Scientist: Our target is a DUF6894 domain-containing protein from Methylobacterium soli, possibly just one domain of it.

Its sequence is: MPRYTFTVVFGTEAVEQPFVRSLGDADAAWQAARVMIRELMTATADARLISAAMIVTDAAGEIVFELPFAEVMT

The starting binder is a 118-residue nanobody: QVQLVESGGGLVQAGGSLRLSCAASRSESFIIKMGWYRQAPGKQRELVADITFLGITKYADSVKGRFTIARDNAKNTAYLQMNSLKPEDTAVYYCNAEILGRGKAKLWGQGTQVTVSS

Predicted complex (target, then binder):
């Protein structure tokens, strides 16, 4: 199964806890990112998360997508 | 499986300092929040301090100005600097972590004894 790296960013700064999942394809990675964002927003209740985004890269280091936290809220 | 490795406790005279450390054993986990609770004999476990992955801290009123919590996200490690220790700070200190993908369940360390002699 392909490996994807998930990184949370605020503007120009990355949170230094990238994490990896093996998922079937990019659509699976996108769905997983949405679930992860909801969990982070529920657990921390920090208003700054509205300006955060999740960047997902593949095993080659190429960006597959960027998902703003604000877009998952609705 | 993630485990919390605690260190830094011990015996100290009143007015002294100690530094507690808590490290998550696996670097692949995303730690949302880390902190310490403490429990003295015959008392309920109480929050001492915690810190989110964004650096937002919370302290019990009894330790404000004396204790400082910090976090190194790259190492998945939290530190509790305890200054101006008092006999009433004597307790077992438990590291706690909230990990992405575990729901609301909290992971607990084994506890570290801190004893402050008068």
């Amino acid at each position: 199964m392909p490996r994807y790296t998930f990184t949370v960013v605020f503007g120009t700064e990355a949170v230094e806890q990238p994490f990896v999942r093996s998922l079937g394809d990019a659509d699976a990675a996108w769905q997983a990112a949405r679930v992860m964002i909801r969990e982070l927003m529920t657990a921390t209740a920090d208003a700054r998360l509205i300006s955060a985004a999740m960047i997902v890269t593949d095993a080659a280091g190429e960006i597959v997508f960027e998902l703003p936290f604000a877009e998952v809220m609705t | 499986q993630v485990q919390l490795v605690e260190s830094g406790g011990g015996l100290v005279q009143a007015g002294g300092s100690l530094r507690l450390s808590c490290a998550a054993s696996r670097s692949e986990s995303f730690i949302i929040k880390m902190g310490w609770y403490r429990q003295a004999p015959g008392k309920q476990r109480e929050l001492v301090a915690d810190i989110t992955f964004l650096g937002i801290t919370k302290y019990a009123d009894s330790v404000k100005g004396r204790f400082t919590i910090a976090r190194d996200n790259a190492k998945n490690t939290a530190y509790l600097q305890m200054n101006s220790l008092k006999p009433e700070d004597t307790a077992v200190y438990y590291c706690n972590a909230e990990i992405l993908g575990r729901g609301k369940a909290k992971l607990w360390g084994q506890g570290t004894q801190v004893t402050v002699s008068s």

What does the site look like?

Colleague: It spans helix, strand and loop. The target's F10, V15, F19, M36, L40 and L49 form a hydrophobic surface, with polar Q17, R21, E39 and D46 alongside. All structures and outcomes here are model predictions, not experimental findings.

The binder meets that surface with F30 and I32 in CDR1, F53 and L54 in CDR2, and L100 in CDR3. Numbering runs sequentially along each chain, with no antibody scheme. Each candidate is compared with the reference, the best design so far.

Scientist: If we introduce I32→L, L54→W and R102→Y, should we expect the binder to improve?

Colleague: No, expect a large decline. In the reference, I32 rests against the target's L40 and A43, L54 against its F10, D46 and L49, and CDR3's R102 only grazes its E39. The candidate cannot be placed reliably. Tryptophan may crowd the site, but the three effects cannot be separated.

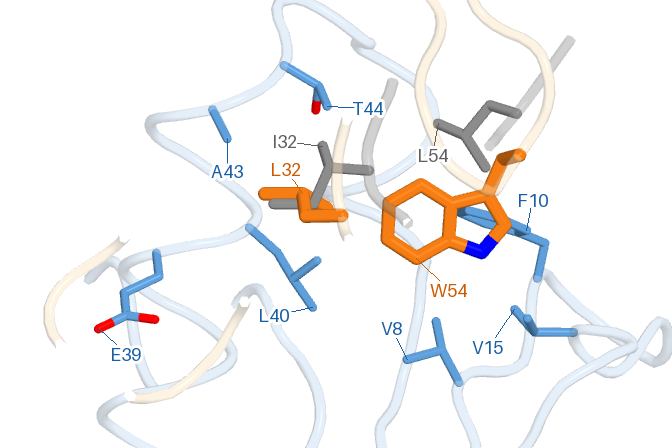
Binder L54→W and I32→L near target F10, L40 and A43, with old side chains gray, new ones orange and target residues blue. Throughout, dashed lines are the polar contacts of just the one model drawn; the text goes by what most predictions agree on, which may be fewer bonds.

Scientist: Would the variant with F53→Y and G101→K hurt the binder's grip?

Colleague: Yes, predicted binding weakens sharply. F53 normally sits among the target's V15, L40, T44 and L49, while G101 in CDR3 makes a backbone hydrogen bond to target E39. No dependable pose emerges. Burying a hydroxyl could be costly, as could adding a long side chain at the glycine.

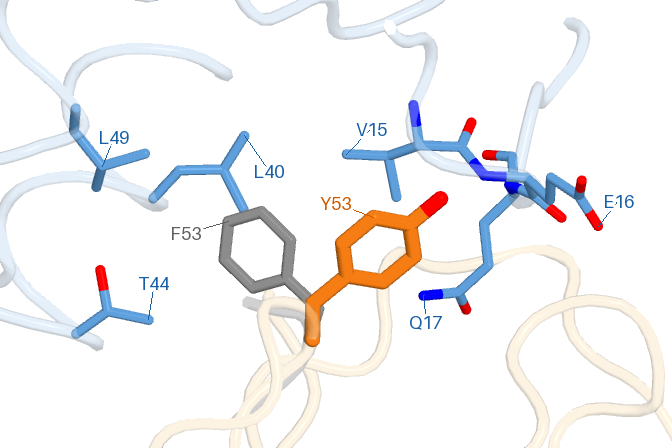
Binder F53→Y, overlaid on the reference pose, among target V15, L40, T44 and L49.

Scientist: Would F53→L alone be a step backward?

Colleague: Yes, predicted binding is far worse, and the docking becomes uncertain. Leucine is still hydrophobic, so that property alone seems insufficient. The broad, flat ring probably fills the space between target V15, L40 and L49 as a smaller, branched side chain cannot.

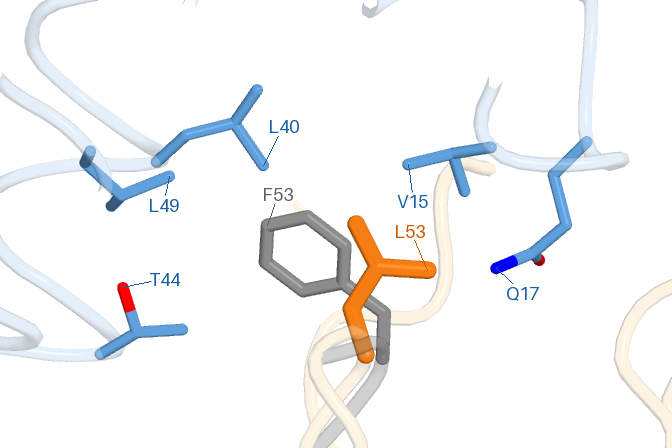
Binder F53→L, overlaid on the reference pose, beside target V15, L40 and L49.

Scientist: Should we expect a gain from K104→Y in CDR3?

Colleague: No, expect a decline. The lysine has no stable contact with the target, and the tyrosine candidate has no trustworthy pose, so the contacts leave this unexplained.

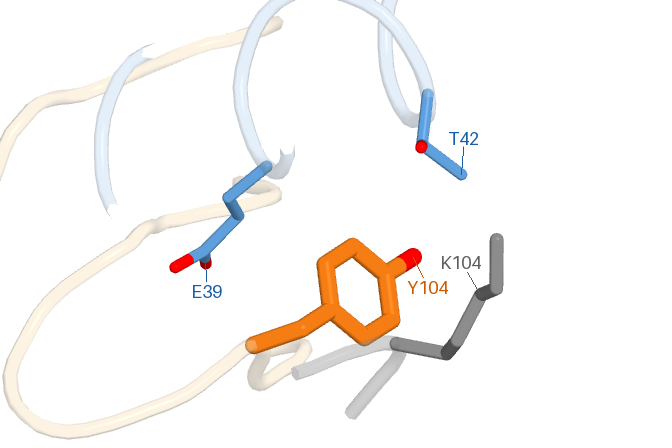
Binder K104→Y, overlaid on the reference pose, near target E39 and T42.

Scientist: Would G101→N loosen the binder's hold?

Colleague: Yes, it is predicted to weaken binding. Glycine's backbone bonds to target E39, whereas with asparagine the complex is too uncertain to read. I suspect the loop benefits from glycine's small size or flexibility.

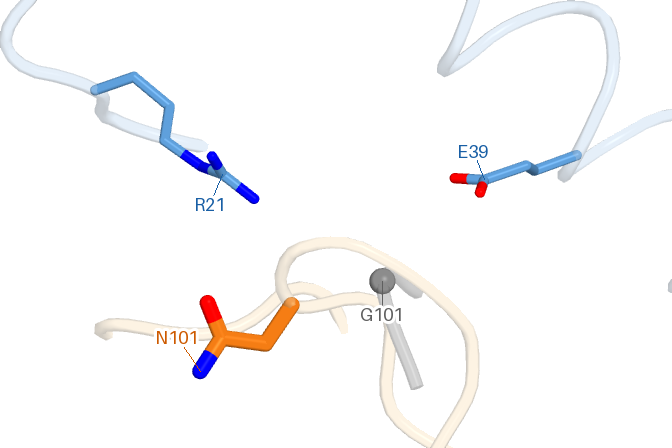
Binder G101→N with target R21 and E39.

Scientist: Would F53→M with R102→Y set the binder back?

Colleague: Yes, modelled binding worsens greatly, with no clear placement. R102 hardly reaches target E39, so losing F53's ring from the hydrophobic patch is the likelier cause. That fits the leucine result, although methionine is not isolated here.

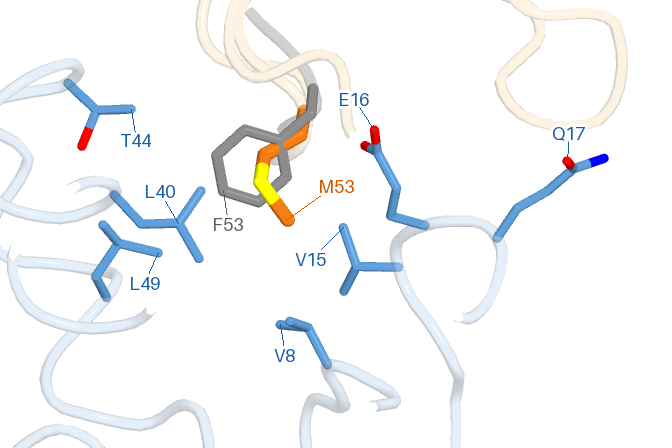
Binder F53→M among target V15, L40, T44 and L49.

Scientist: If we combine F30→I, I99→T and L100→F, should the binder improve?

Colleague: No, expect a steep decline. In the reference, F30 and L100 both lean on the target's F19 and L40, while CDR3's I99 just brushes its E39. The candidate has no convincing pose. Reshaping two residues that share a surface may spoil their fit, but none can be blamed individually.

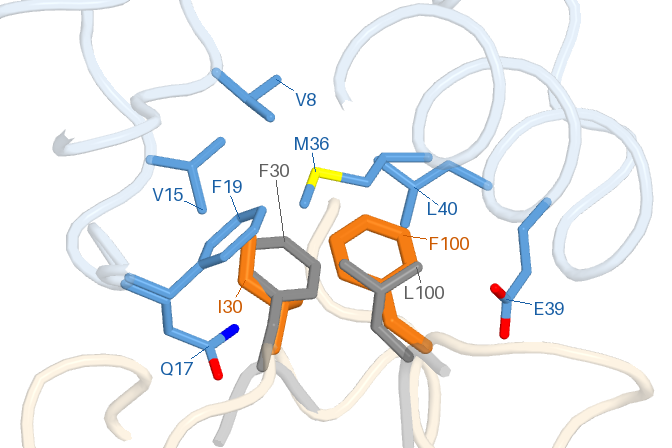
Binder L100→F and F30→I, overlaid on the reference pose, near target F19, M36 and L40.

Scientist: Would E28→S in CDR1 hurt the grip?

Colleague: No, predicted binding holds steady. Glutamate skims target F19, and serine settles against target V20 instead. The long acidic side chain apparently contributes little. The starting design remains the reference.

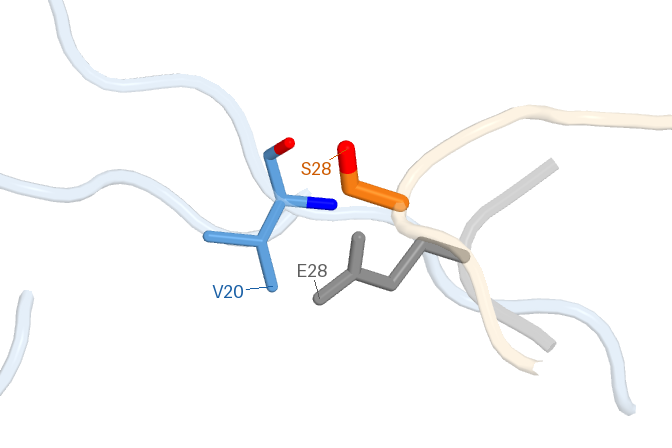
Binder E28→S beside target V20.

Scientist: Would E28→D with L54→T be a step backward?

Colleague: No, a predicted step forward, and this becomes the reference. T54 keeps leucine's contacts with target F10, D46 and L49 and the backbone hydrogen bond to target R48, while adding a hydrogen bond to D46. The binder's I56 now touches that aspartate too. D28 only grazes target F19, V20 and R21. Threonine's methyl and hydroxyl plausibly suit this partly greasy, partly polar spot, though either replacement could contribute.

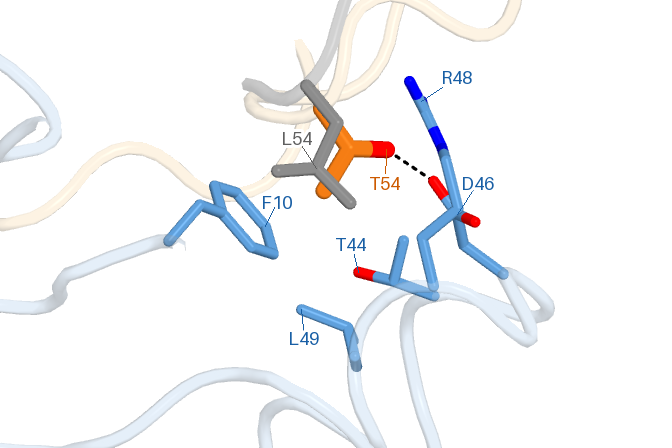
Binder L54→T with target F10, D46, R48 and L49.

Scientist: If we introduce I56→R in CDR2, should we expect improvement?

Colleague: Yes, improvement is expected, and R56 joins the reference. Like isoleucine, it lies against target D46, but it also hydrogen-bonds to the backbone of target A45. Arginine offers reach and hydrogen-bond donors, and its positive charge may complement the aspartate.

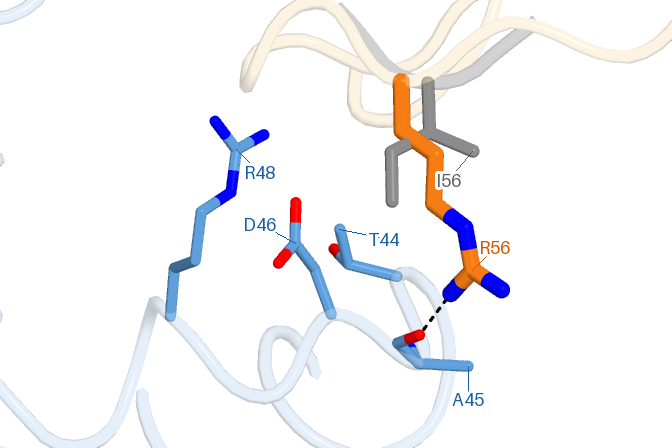
Binder I56→R near target A45 and D46.

Scientist: Would G55→I, L100→F and K104→Y together hurt the grip?

Colleague: No, they improve predicted binding, and all three carry forward. F100 keeps the target's F19, M36 and E39 and trades its L40 for V35. Y104 reaches target A43, where lysine had no steady partner. Position 55 in CDR2 has no lasting contact before or after.

Elsewhere, D28 gains a backbone hydrogen bond to target R21, F30 gains target M36 but loses V15, and I31 settles against target Q17. G101 loses its bond to target E39. Since K104→Y alone was unfavorable earlier, the benefit may come from the other replacements or from the loops resettling together.

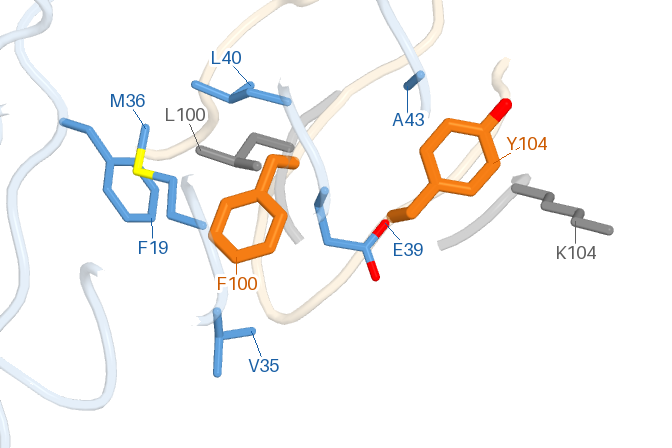
Binder L100→F and K104→Y with target F19, V35, M36, E39 and A43.

Scientist: Would Y104→W be a step backward?

Colleague: Yes, predicted binding falls a long way. Tyrosine rests on target A43, while the tryptophan candidate cannot be positioned with confidence. The larger double ring may not fit against that helix.

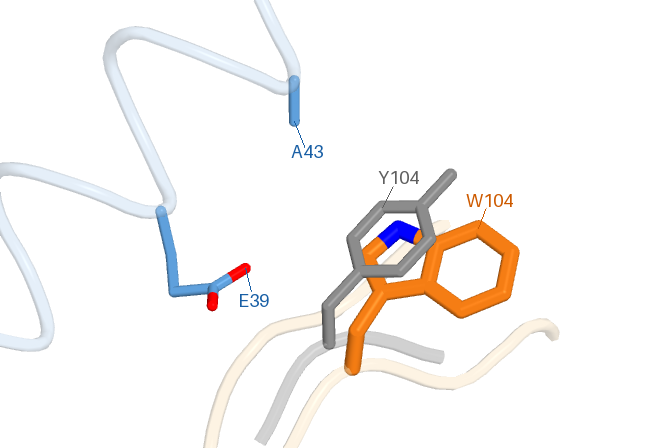
Binder Y104→W beside target E39 and A43.

Scientist: Should we expect R56→D to improve the binder?

Colleague: No, expect a large decline. The hydrogen bond to target A45 disappears, aspartate scarcely meets target D46, and the binder's I32 loses target T44. The shorter side chain probably lacks the reach, and its negative charge may repel D46.

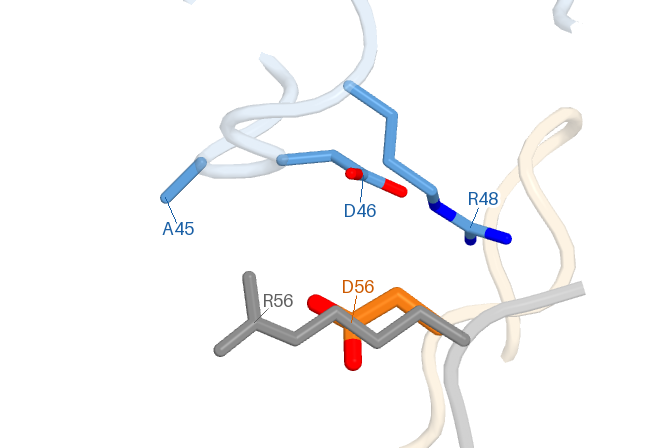
Binder R56→D near target A45, D46 and R48.

Scientist: Would E98→D with G101→I, both in CDR3, weaken the hold?

Colleague: Yes, modelled binding weakens. Position 98 loses a faint touch on target A43. Position 101, whose backbone bonds to target R21 in the current reference, keeps that bond, and framework N76 gains contact with target Q17. These contacts hardly explain the decline, though it fits a preference for glycine at 101.

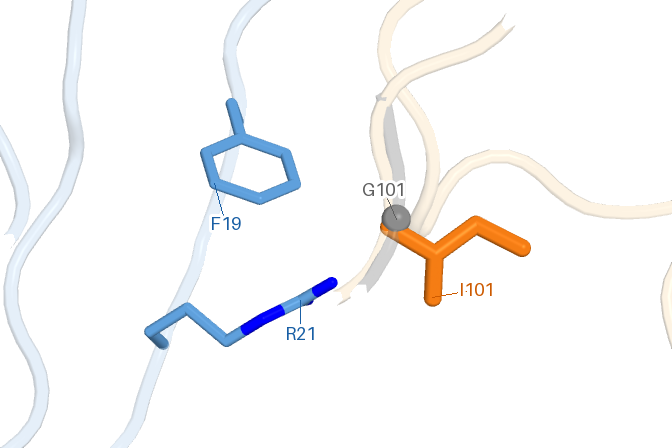
Binder G101→I with target F19 and R21.

Scientist: Would D28→A with F30→L be a setback?

Colleague: Yes, a large predicted one, leaving no reliable pose. In the reference, D28 bonds to target R21, and F30 spans the target's V8, Q17, F19, M36 and L40. Leucine may be too small to cover that surface, but removing the aspartate could matter as well.

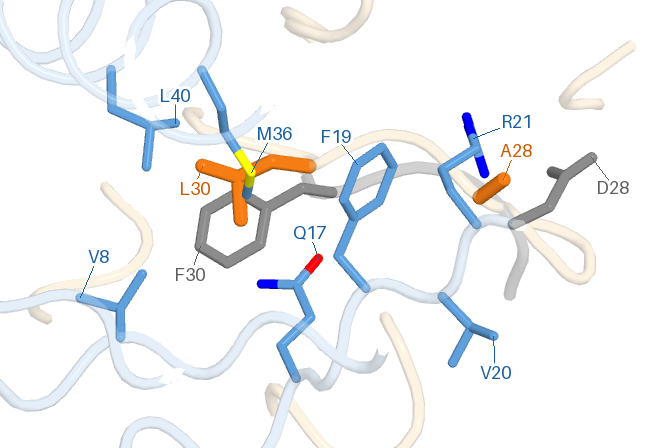
Binder F30→L and D28→A, overlaid on the reference pose, near target F19, R21, M36 and L40.

Scientist: If we make T54→F, F100→L and Y104→I, should we expect a gain?

Colleague: No, expect much weaker binding, and the placement is unclear. The candidate removes the hydroxyl suited to target D46 and two rings that lie along the target's helix from V35 to A43. Both candidates with a bulky aromatic at 54 fare badly, but each carries other replacements.

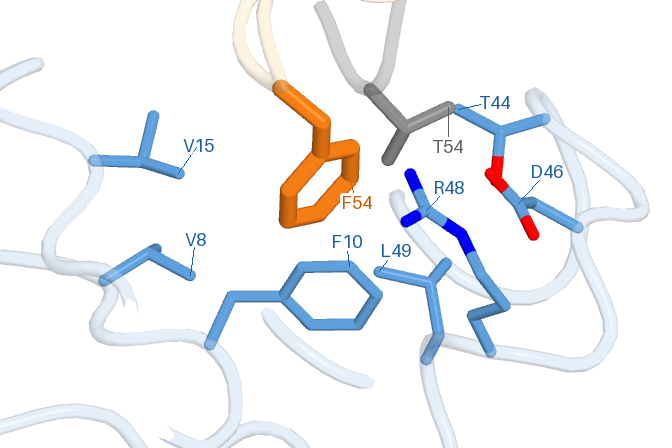
Binder T54→F among target F10, D46, R48 and L49.

Scientist: Would F100→M with R102→G hurt the grip?

Colleague: Yes, predicted binding weakens. Methionine touches target L40 instead of V35, as the original leucine does, and glycine gives up arginine's slight contact with target R21. Also lost are D28's bond to that arginine, F30's contact with target M36 and I31's packing against target Q17. Those all arrived alongside F100, suggesting that its ring helps seat CDR1.

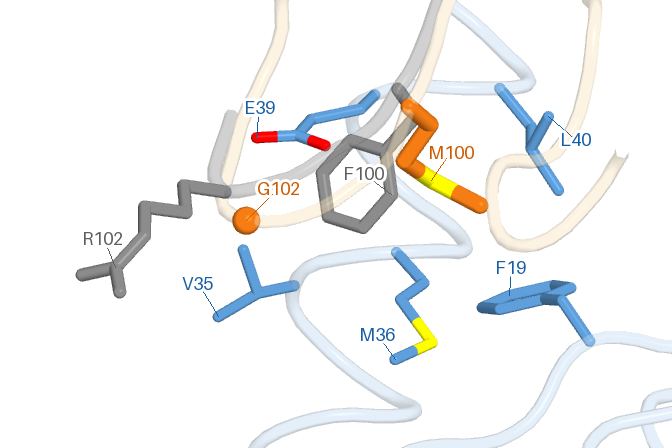
Binder F100→M and R102→G with target F19, V35, M36, E39 and L40.

Scientist: Would I32→H be a step backward?

Colleague: Yes, computed binding is far worse, with no credible pose. Isoleucine nestles against the target's L40, A43 and T44. A flat, polar histidine probably matches that largely nonpolar helical face poorly.

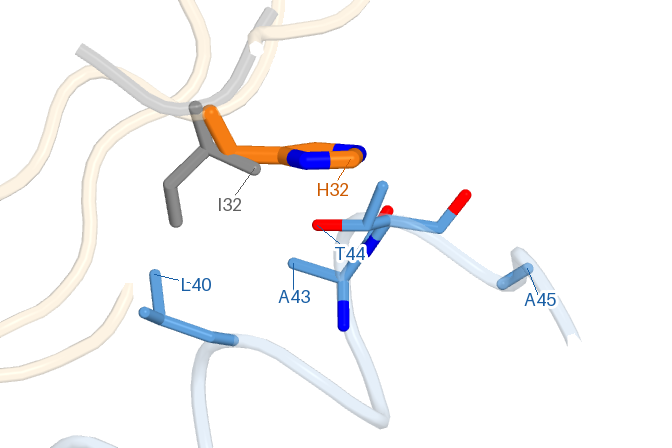
Binder I32→H, overlaid on the reference pose, beside target L40, A43 and T44.

Scientist: If we introduce D28→N, should the binder improve?

Colleague: No, expect a large decline. N28 loses the backbone bond to target R21 and merely skims target F19. G101 also loses its bond to that arginine, I32 leaves target T44, and Y104 leaves target A43. Asparagine is similar in size but neutral, so a well-placed charge near R21 may steady this pose. Serine's earlier tie with glutamate suggests that charge helps only with the right geometry or surroundings.

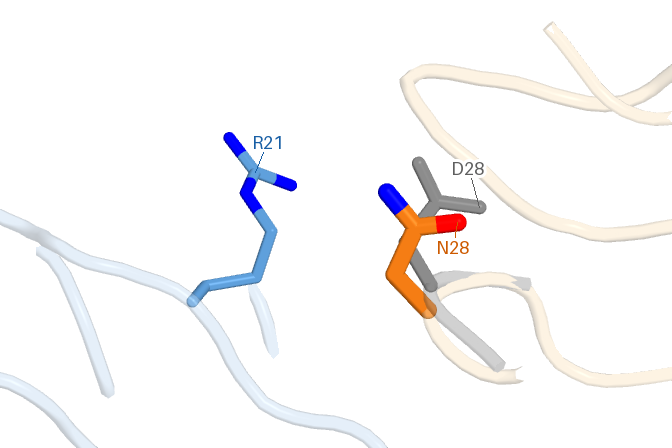
Binder D28→N beside target R21.

Scientist: Which design comes out best overall?

Colleague: The one carrying E28→D, L54→T, G55→I, I56→R, L100→F and K104→Y. It is predicted to be far better than the start, with moderate confidence in its interface.

Its sequence is: QVQLVESGGGLVQAGGSLRLSCAASRSDSFIIKMGWYRQAPGKQRELVADITFTIRTKYADSVKGRFTIARDNAKNTAYLQMNSLKPEDTAVYYCNAEIFGRGYAKLWGQGTQVTVSS

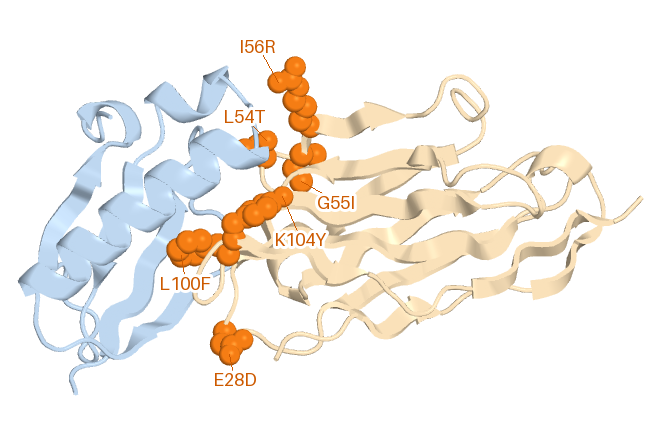
The whole final complex, with the target pale blue, the binder pale orange and side chains that differ from the start as orange spheres.

Scientist: So what does this target want from a binder?

Colleague: The predictions favor a closely fitted hydrophobic core. Binder phenylalanines at 30 and 100 cover target F19 and M36, another at 53 sits among target V15, L40 and L49, and isoleucine at 32 lies against the helix. Around them, they favor aspartate at 28 near target R21, threonine at 54 bonding to target D46, and arginine at 56 reaching the backbone of target A45. Glycine remains the preferred choice at 101, while tyrosine at 104 is supported only in combination.

They argue against swapping the ring at 53 for leucine, putting histidine at 32, enlarging 104 to tryptophan, making 56 acidic or neutralizing D28. Smaller side chains at 30 and 100 and bulky aromatics at 54 also look unfavorable, though that evidence comes from combined replacements.